Editing an antibody against a plant cysteine proteinase inhibitor

The target is a cysteine proteinase inhibitor from Lamiales, possibly a single domain of it: MAATTPSGGINPIEGFENSLEIECLARFAVDEYNKKQNALVLEFKKVLDAKQQLVAGFMYYLTLEVFDRVEKKKKECETKVWVKPDNSKELQEFKFFGDA

The starting antibody Fv, numbered sequentially along each chain: VH: QVQLQQSGAELVKPGASVKISCKASGYDFTQYLMNWVKQRPGKGLEWIGQIAPGIGYTNYNGKFKGKATLTADKSSSTAYMQFSSLTSEDSAVYFCARATQLLSQGFDYWGQGTTLTVSS VL: DIQMTQTTSSLSASLGDRVSISCRASQDIDKLLNWYQQKPDGTVKLLIHYATSLQSGVPSRFSGSGFGTDYSLTITNLEQEDIATYFCQQAKGATVTFGAGTKLEIK

In silico complex, binder last:
């Protein structure tokens, strides 16, 4: 994914609340975050919002509810997951609510 | 409602080129991948490739690289597939199909098919 | 490329029956498998996506199952309109591939 690559608009995904495929992406994002922390810091709870963007592949923008096992509280986070044309996935961004 | 309307049947001679169109309506053409599929009697379904119409990105089945060229015209919401150097093996029905925005990328809407006959 | 195998090319059943159509992938496809119905007039319809998810507007008598390399489409309470050829298709690899199809006829 590069800034010079053309992209489509960002659109909501209807029915994301009941989509096993969106949940799969959400769990991937949480798992990748935990791998970077070398610990099971976050537990995935649910998807709060989902949008997608046509790029080379798809960019998924997910708003998640997670439980932070270190801080012992629920958090909301925003994440970007790139599904490449070969169907491999890459976590692009993981931010907690209120982060700049 | 989503509709994909393909151009009519083609009868061409070996060695010629042909361009098949697929006009989309009822959805945002630039937000979904458009796929092309070949169906020959007894050979089943073969995926030719896909195009991201909004950005022009293409991905081809290696079997069809150099044979098929996928393009799209955003202003008319029309996808195109051009074949070159046609042989009798290219005689088939060709479908355009929209992929969903999900991981499985299921082809949720299909055109009616375009019959191509390559005959000397 | 990932090869998709539908070993049964033709299947005959009676109205009201329950049938299952099998599809096997040459490698694990992680439930990235779709099922299609092609009617005798050539029209194609997506039935099941992601191995088990019923596409909107598809009757609940259709269902999908499986994981790894082995997948099935099940049709219960067969109706006349179910006369069709059924294809599986994988979306795991960069090249999309289809099974050869299973033709369902109703006696």
């Amino acid at each position: 994914m590069a800034a010079t690559t053309p992209s489509g608009g960002i659109n909501p995904i209807e029915g994301f609340e009941n989509s096993l495929e969106i949940e799969c992406l959400a769990r991937f994002a949480v798992d990748e975050y935990n791998k970077k922390q070398n610990a099971l810091v976050l537990e995935f709870k649910k998807v709060l919002d989902a949008k997608q963007q046509l790029v080379a592949g798809f960019m998924y923008y997910l708003t998640l509810e997670v439980f932070d096992r270190v801080e012992k509280k629920k958090k909301e986070c925003e994440t970007k997951v790139w599904v490449k044309p070969d169907n491999s996935k890459e976590l692009q961004e993981f931010k907690f609510f209120g982060d700049a | 409602q989503v509709q994909l309307q393909q151009s009519g049947a083609e009868l061409v001679k070996p060695g010629a080129s042909v361009k098949i169109s697929c006009k989309a309506s009822g959805y945002d053409f630039t937000q979904y991948l458009m796929n092309w599929v070949k169906q020959r009697p007894g050979k089943g379904l073969e995926w030719i490739g896909q195009i991201a119409p909004g950005i022009g990105y293409t991905n081809y089945n290696g079997k069809f690289k150099g044979k098929a060229t996928l393009t799209a015209d955003k202003s008319s919401s029309t996808a195109y597939m051009q074949f070159s150097s046609l042989t009798s093996e290219d005689s088939a029905v060709y479908f355009c199909a929209r992929a969903t925005q999900l991981l499985s990328q299921g082809f949720d809407y299909w055109g009616q098919g375009t019959t191509l006959t390559v005959s000397s | 490329d990932i090869q998709m195998t539908q070993t049964t090319s033709s299947l005959s059943a009676s109205l009201g029956d329950r049938v299952s159509i099998s599809c096997r992938a040459s490698q694990d496809i992680d439930k990235l498998l779709n099922w299609y119905q092609q009617k005798p007039d050539g029209t194609v319809k997506l039935l099941i996506h992601y191995a088990t998810s019923l596409q909107s507007g598809v009757p609940s008598r259709f269902s999908g199952s499986g994981f790894g390399t082995d997948y099935s489409l099940t049709i219960t309470n067969l109706e006349q309109e179910d006369i069709a050829t059924y294809f599986c298709q994988q979306a795991k690899g960069a090249t999309v591939t289809f099974g050869a199809g299973t033709k369902l006829e109703i006696k």

All structures and outcomes here are model predictions, and none has been tested experimentally.

Problem. Light-chain Val96, in CDR-L3, has no stable contact with the target. Is Val96Leu predicted to harm or help the complex?

Solution. It is predicted to help, and the variant becomes the reference. Leu96 makes no stable contact either. Elsewhere, heavy-chain Leu103 gains target Tyr60, heavy-chain Tyr57 loses target Pro85, and heavy-chain Gln101 hydrogen-bonds to target Gln52 through its backbone instead of its side chain. The benefit is probably indirect.

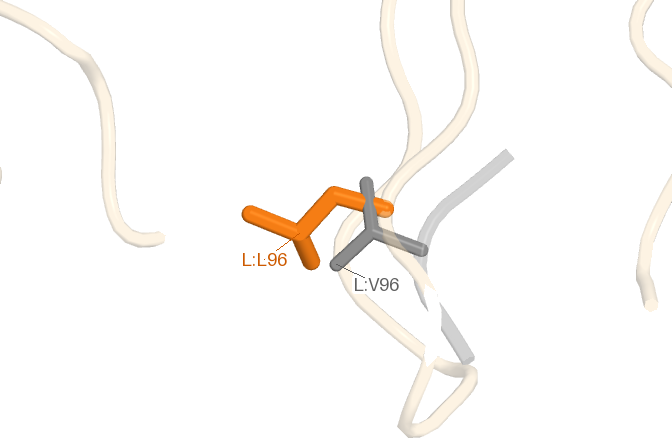
Light-chain Val96Leu, with no target residue close enough to draw; close-ups show old side chains in gray, new ones in orange and target residues in blue. These views use one predicted model apiece and draw its polar contacts as dashes; only those that persist from model to model count as bonds in the text.

Problem. Heavy-chain Leu102, in CDR-H3, lies against the target's helical Glu21 and Ile22. Can you say whether Leu102Trp raises predicted binding?

Solution. It doesn't; it lowers it sharply, and the reference stays. No reliable pose emerges. The indole ring may be too large for the space beside the helix.

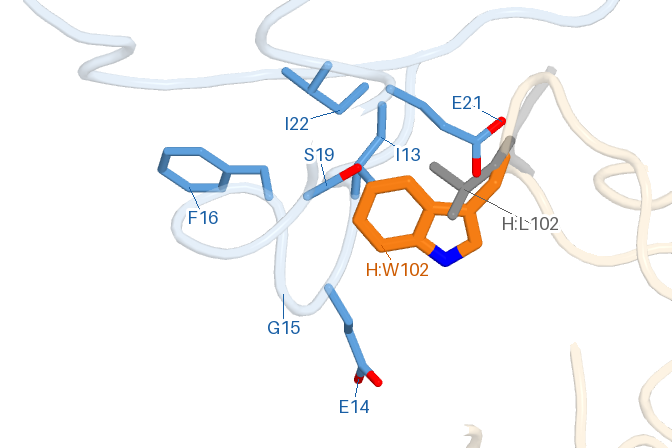
Heavy-chain Leu102Trp, overlaid on the reference pose, near target Ile13, Glu14, Phe16, Glu21 and Ile22.

Problem. Heavy-chain Leu103, also in CDR-H3, forms a backbone hydrogen bond to target Glu21 and rests against target Leu25, Tyr60 and Val83. How is predicted binding affected by Leu103Pro?

Solution. Very negatively, so the edit is dropped. The complex has no dependable pose. Proline lacks a backbone NH and restricts the loop's shape, which this version of the antibody may not accommodate.

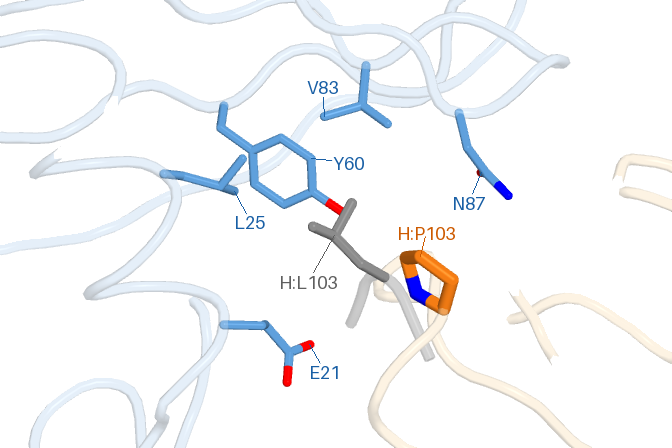
Heavy-chain Leu103Pro with target Glu21, Leu25, Tyr60, Val83 and Asn87.

Problem. Heavy-chain Gln31, in CDR-H1, touches and hydrogen-bonds to target Asn11, while heavy-chain Gln105, in CDR-H3, leans on target Phe58. Light-chain Gly93, in CDR-L3, only grazes target Asn87. How does heavy-chain Gln31Arg/Gln105Arg with light-chain Gly93Ser look for binding?

Solution. Promising: predicted binding improves, and all three edits enter the reference. Both arginines keep their predecessors' contacts, while Ser93 has no lasting one. The backbones of heavy-chain Thr30 and Gly54 gain hydrogen bonds to target Ser7, and heavy-chain Tyr57 regains target Pro85. The Gln101 backbone bond to target Gln52 and the Leu103 contact with target Tyr60 disappear. Added positive charge may suit this acidic region of the target, but no single edit can be credited.

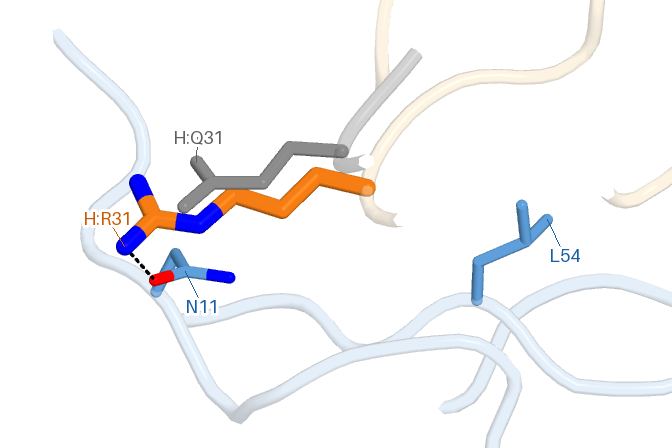
Heavy-chain Gln31Arg with target Asn11 and Leu54.

Problem. Light-chain Ala91, in CDR-L3, just brushes target Asn87. Is Ala91His harmful or helpful to the modelled complex?

Solution. Neither; it is roughly neutral and is not kept. His91 hydrogen-bonds to Asn87 through both backbone and side chain, while heavy-chain Gln101 gains target Phe58 and light-chain Ala94 gains target Asp86. The new bonds may merely replace bonds to water.

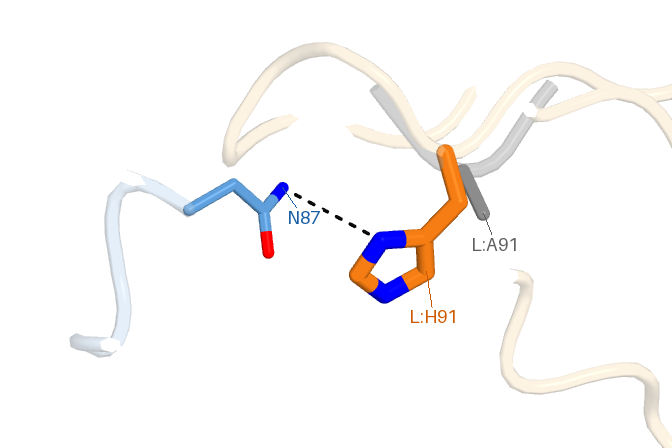
Light-chain Ala91His with target Asn87.

Problem. On the heavy chain, Thr30 in CDR-H1 has a backbone hydrogen bond to target Ser7, Tyr57 in CDR-H2 contacts target Ala56 and Pro85, and Thr100 in CDR-H3 grazes target Phe58. Does Thr30Glu/Tyr57Leu/Thr100Ile raise predicted binding?

Solution. It doesn't; it lowers it greatly, and the reference stands. The antibody docks differently, with Glu30 lacking a stable partner, Leu57 against target Leu20 and Glu23, and Ile100 scarcely reaching target Asn87. The edits apparently undermine the original pose, though their roles cannot be separated.

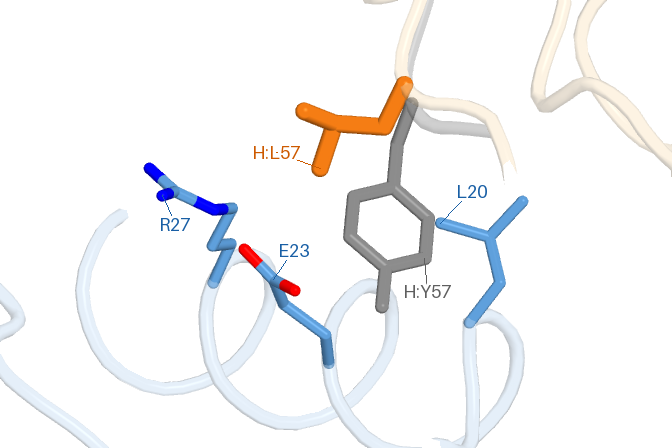
Heavy-chain Tyr57Leu, with the reference overlaid on the variant's pose, near target Leu20, Glu23 and Arg27.

Problem. On the heavy chain, Arg31 touches and hydrogen-bonds to target Asn11, Met34 in CDR-H1 has no regular target contact, and Gly54 in CDR-H2 bonds to target Ser7 through its backbone. How is predicted binding affected by Arg31Gln/Met34Leu/Gly54Glu?

Solution. Negatively, and none is kept. Gln31 retains the Asn11 contacts, Leu34 stays off the target, and Glu54 meets target Gly8 in place of the Ser7 bond. Heavy-chain Ile55 gains target Pro6 and Val55, but backbone bonds from heavy-chain Thr30 to target Ser7 and from light-chain Lys92 to target Asn87 are lost. Those losses or the more negative charge could be responsible.

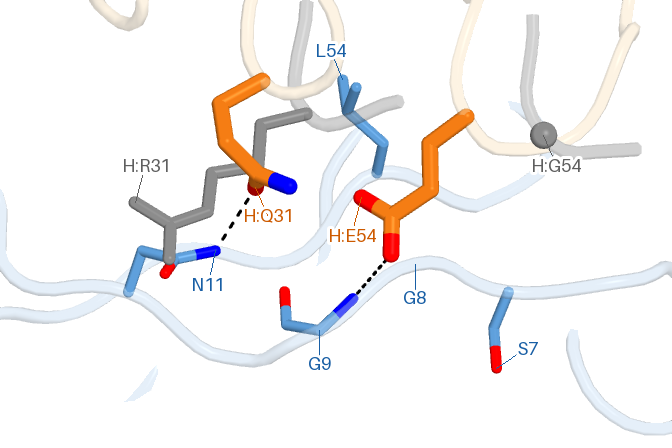
Heavy-chain Arg31Gln/Gly54Glu with target Ser7, Gly8, Gly9, Asn11 and Leu54.

Problem. Light-chain Tyr50, in CDR-L2, lies against Leu20 and Glu21 of the target helix. How does Tyr50Arg look for binding?

Solution. Poor; predicted binding deteriorates badly, so tyrosine stays. Arg50 loses Leu20 and hardly reaches Glu21. The heavy chain gains contacts with target Val55, Gln52 and Tyr60, but loses its backbone bonds to target Ser7 and the packing of Leu33 against target Phe58. A broad ring seems to serve this helix better than a flexible positive side chain, despite the nearby glutamate.

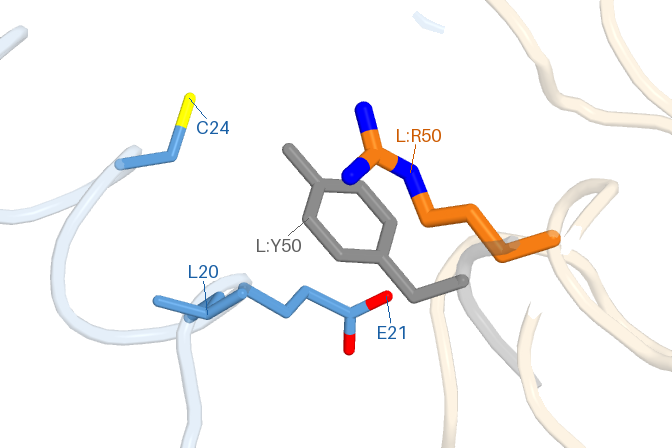
Light-chain Tyr50Arg with target Leu20, Glu21 and Cys24.

Problem. Heavy-chain Ser104, in CDR-H3, hydrogen-bonds to target Glu21 through both backbone and side chain. Is Ser104Arg predicted to harm or help the complex?

Solution. It is predicted to do great harm and is discarded. No convincing pose is found. Arginine could in principle pair with Glu21, but is probably too long to replace a small hydroxyl at such close range.

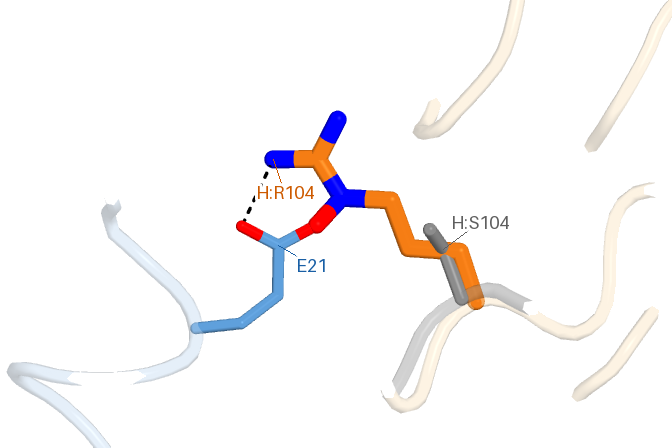
Heavy-chain Ser104Arg with target Glu21.

Problem. Heavy-chain Thr100 makes only glancing contact with target Phe58. Can you say whether Thr100Asp raises predicted binding?

Solution. It doesn't; it lowers it steeply, leaving the reference unchanged. The pose becomes uncertain, which so slight a contact does not explain. Threonine may support the shape of CDR-H3, since the variant carrying isoleucine here also lost the original pose.

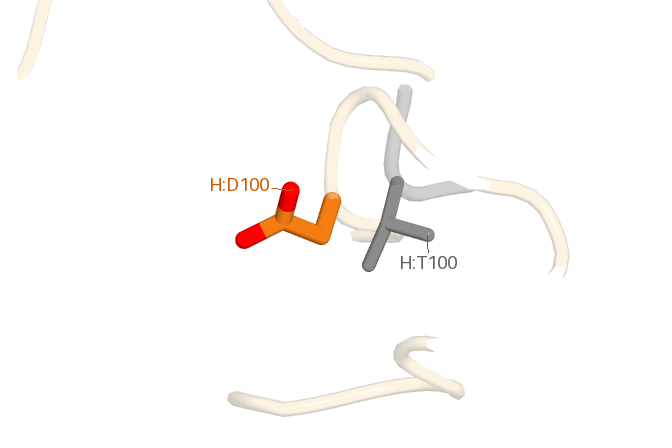
Heavy-chain Thr100Asp, with no target residue close enough to draw.

Problem. Heavy-chain Tyr57 rests against Ala56 and Pro85 in the target's loops. How is predicted binding affected by Tyr57Lys?

Solution. Very negatively, and tyrosine is retained. The model finds no trustworthy pose. An aromatic face probably suits these nonpolar residues better than a charged chain, a reading consistent with the earlier variant containing Leu57.

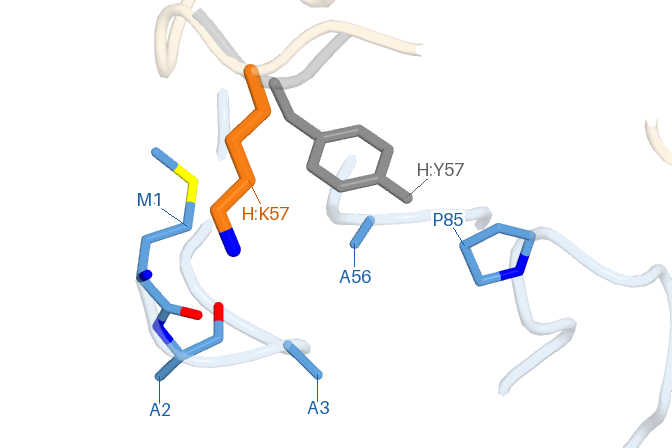
Heavy-chain Tyr57Lys, overlaid on the reference pose, near target Met1, Ala2, Ala3, Ala56 and Pro85.

Problem. In the present reference, heavy-chain Leu103 has a backbone hydrogen bond to target Glu21 and contacts target Glu21, Leu25 and Val83. How does Leu103Pro look for binding here?

Solution. Promising: predicted binding improves, and this variant becomes the reference. Pro103 gives up the hydrogen bond and sits against target Glu21, Leu25 and Tyr60. Heavy-chain Gln101 now bonds to the backbone of target Pro12, touches target Ile13 and regains its backbone bond to target Gln52. The heavy-chain backbone bonds to target Ser7 and the Tyr57 contact with target Pro85 are lost.

Proline may hold CDR-H3 in a shape that seats Gln101 better. The same edit fared badly before heavy-chain Arg31, Arg105 and light-chain Ser93 arrived, so its value appears to depend on that background.

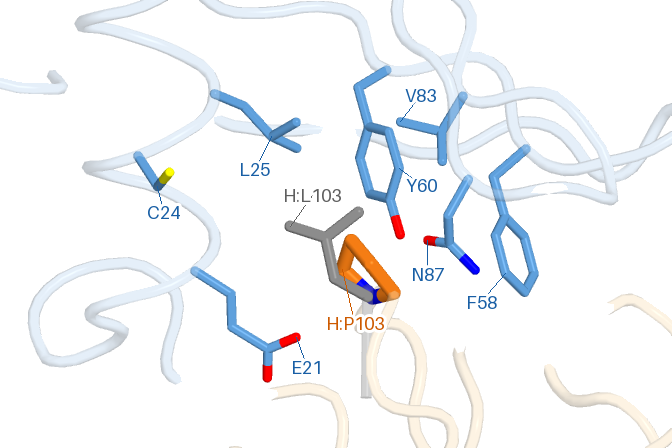
Heavy-chain Leu103Pro with target Glu21, Cys24, Leu25, Phe58, Tyr60, Val83 and Asn87.

Problem. Heavy-chain Pro103 nestles against target Glu21, Leu25 and Tyr60. Is Pro103Thr harmful or helpful to the modelled complex?

Solution. Harmful, so proline stays. Thr103 bonds to Glu21 through backbone and side chain and touches target Leu25, Tyr60 and Val83, while heavy-chain Ile55 gains target Pro6. The extra contacts do not explain the decline. In this background, proline's rigidity or nonpolar ring may matter more than hydrogen bonding.

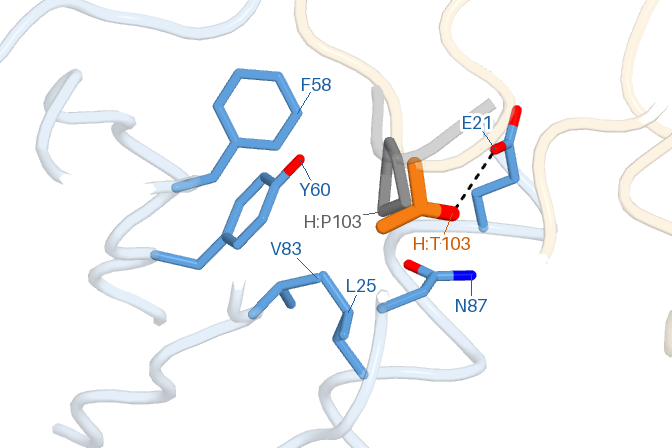
Heavy-chain Pro103Thr with target Glu21, Leu25, Phe58, Tyr60, Val83 and Asn87.

Problem. On the heavy chain, Arg31 touches target Asn11, Pro103 meets target Glu21, Leu25 and Tyr60, and Arg105 leans on target Phe58. Does Arg31Gln/Pro103Leu/Arg105Gly raise predicted binding?

Solution. It doesn't; it lowers it drastically, and the reference holds. No reliable pose remains. Gln31 and Leu103 both occurred in earlier designs that docked, which casts suspicion on Gly105, a flexible residue with no side chain to offer Phe58. Its effect is not isolated, however.

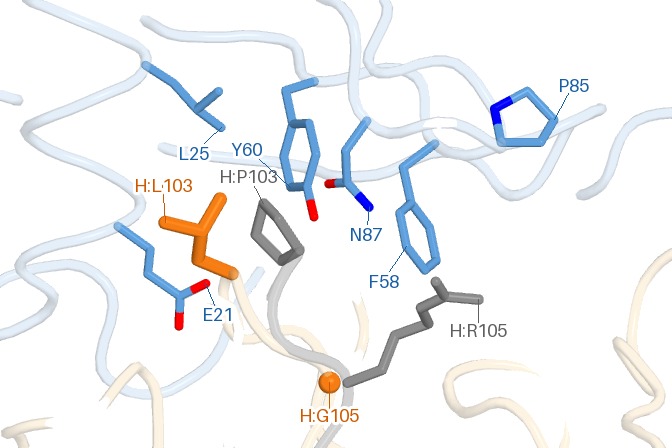
Heavy-chain Pro103Leu/Arg105Gly, overlaid on the reference pose, near target Glu21, Leu25, Phe58, Tyr60, Pro85 and Asn87.

Problem. Heavy-chain Tyr32, in CDR-H1, skims target Leu54. How is predicted binding affected by Tyr32His?

Solution. It isn't, really, and the reference is kept. His32 skims Leu54 too, suggesting that either ring serves at this marginal contact.

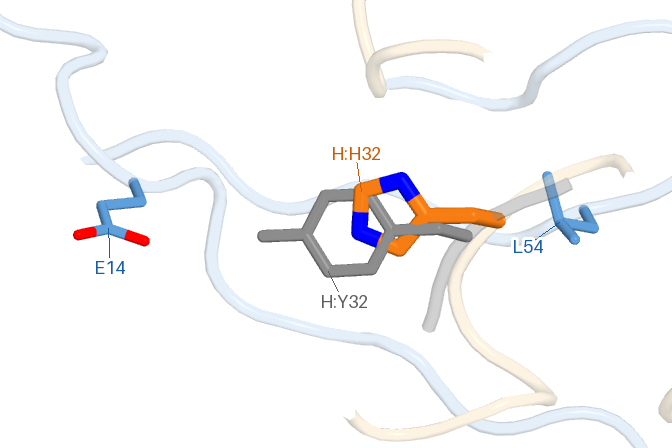
Heavy-chain Tyr32His with target Glu14 and Leu54.

The best design overall carries heavy-chain Gln31Arg/Leu103Pro/Gln105Arg and light-chain Gly93Ser/Val96Leu. It has a confidently modelled interface and is predicted to bind far better than the start.

Its sequence: VH: QVQLQQSGAELVKPGASVKISCKASGYDFTRYLMNWVKQRPGKGLEWIGQIAPGIGYTNYNGKFKGKATLTADKSSSTAYMQFSSLTSEDSAVYFCARATQLPSRGFDYWGQGTTLTVSS VL: DIQMTQTTSSLSASLGDRVSISCRASQDIDKLLNWYQQKPDGTVKLLIHYATSLQSGVPSRFSGSGFGTDYSLTITNLEQEDIATYFCQQAKSATLTFGAGTKLEIK

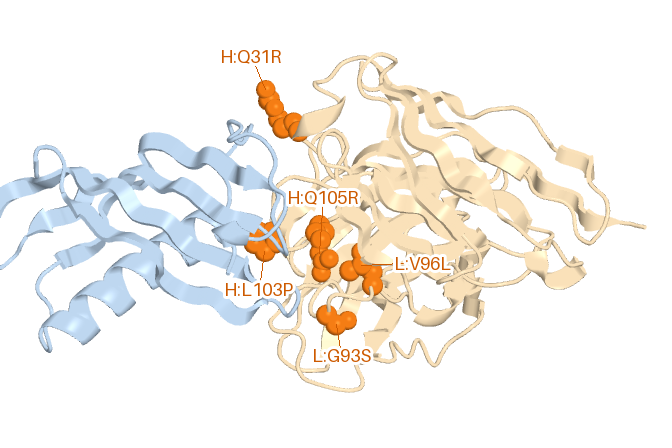
The final complex, with the target in pale blue, the binder in pale orange and the side chains that differ from the start as orange spheres.

The predictions favor an interface centered on CDR-H3. On the heavy chain, they favor a moderate-sized hydrophobic Leu102 against target Glu21 and Ile22, a small Ser104 hydroxyl bonded to Glu21, and threonine at 100. Pro103 suits target Leu25 and Tyr60, but only in the later background. Polar Gln101 links target Pro12, Glu14, Gln52 and Tyr60, while the long side chains of Arg31 and Arg105 meet target Asn11 and Phe58.

Around this center, the predictions favor aromatic rings at light-chain 50, against target Leu20 and Glu21, and at heavy-chain 57, against target Ala56. Nonpolar heavy-chain Leu33, Ala52 and Ile55 cover target Leu54, though they were never varied. The predictions disfavor much bulkier residues at heavy-chain 102 and 104, aspartate at heavy-chain 100, and positive side chains in place of either tyrosine. They also give no reason to add hydrogen bonds for their own sake.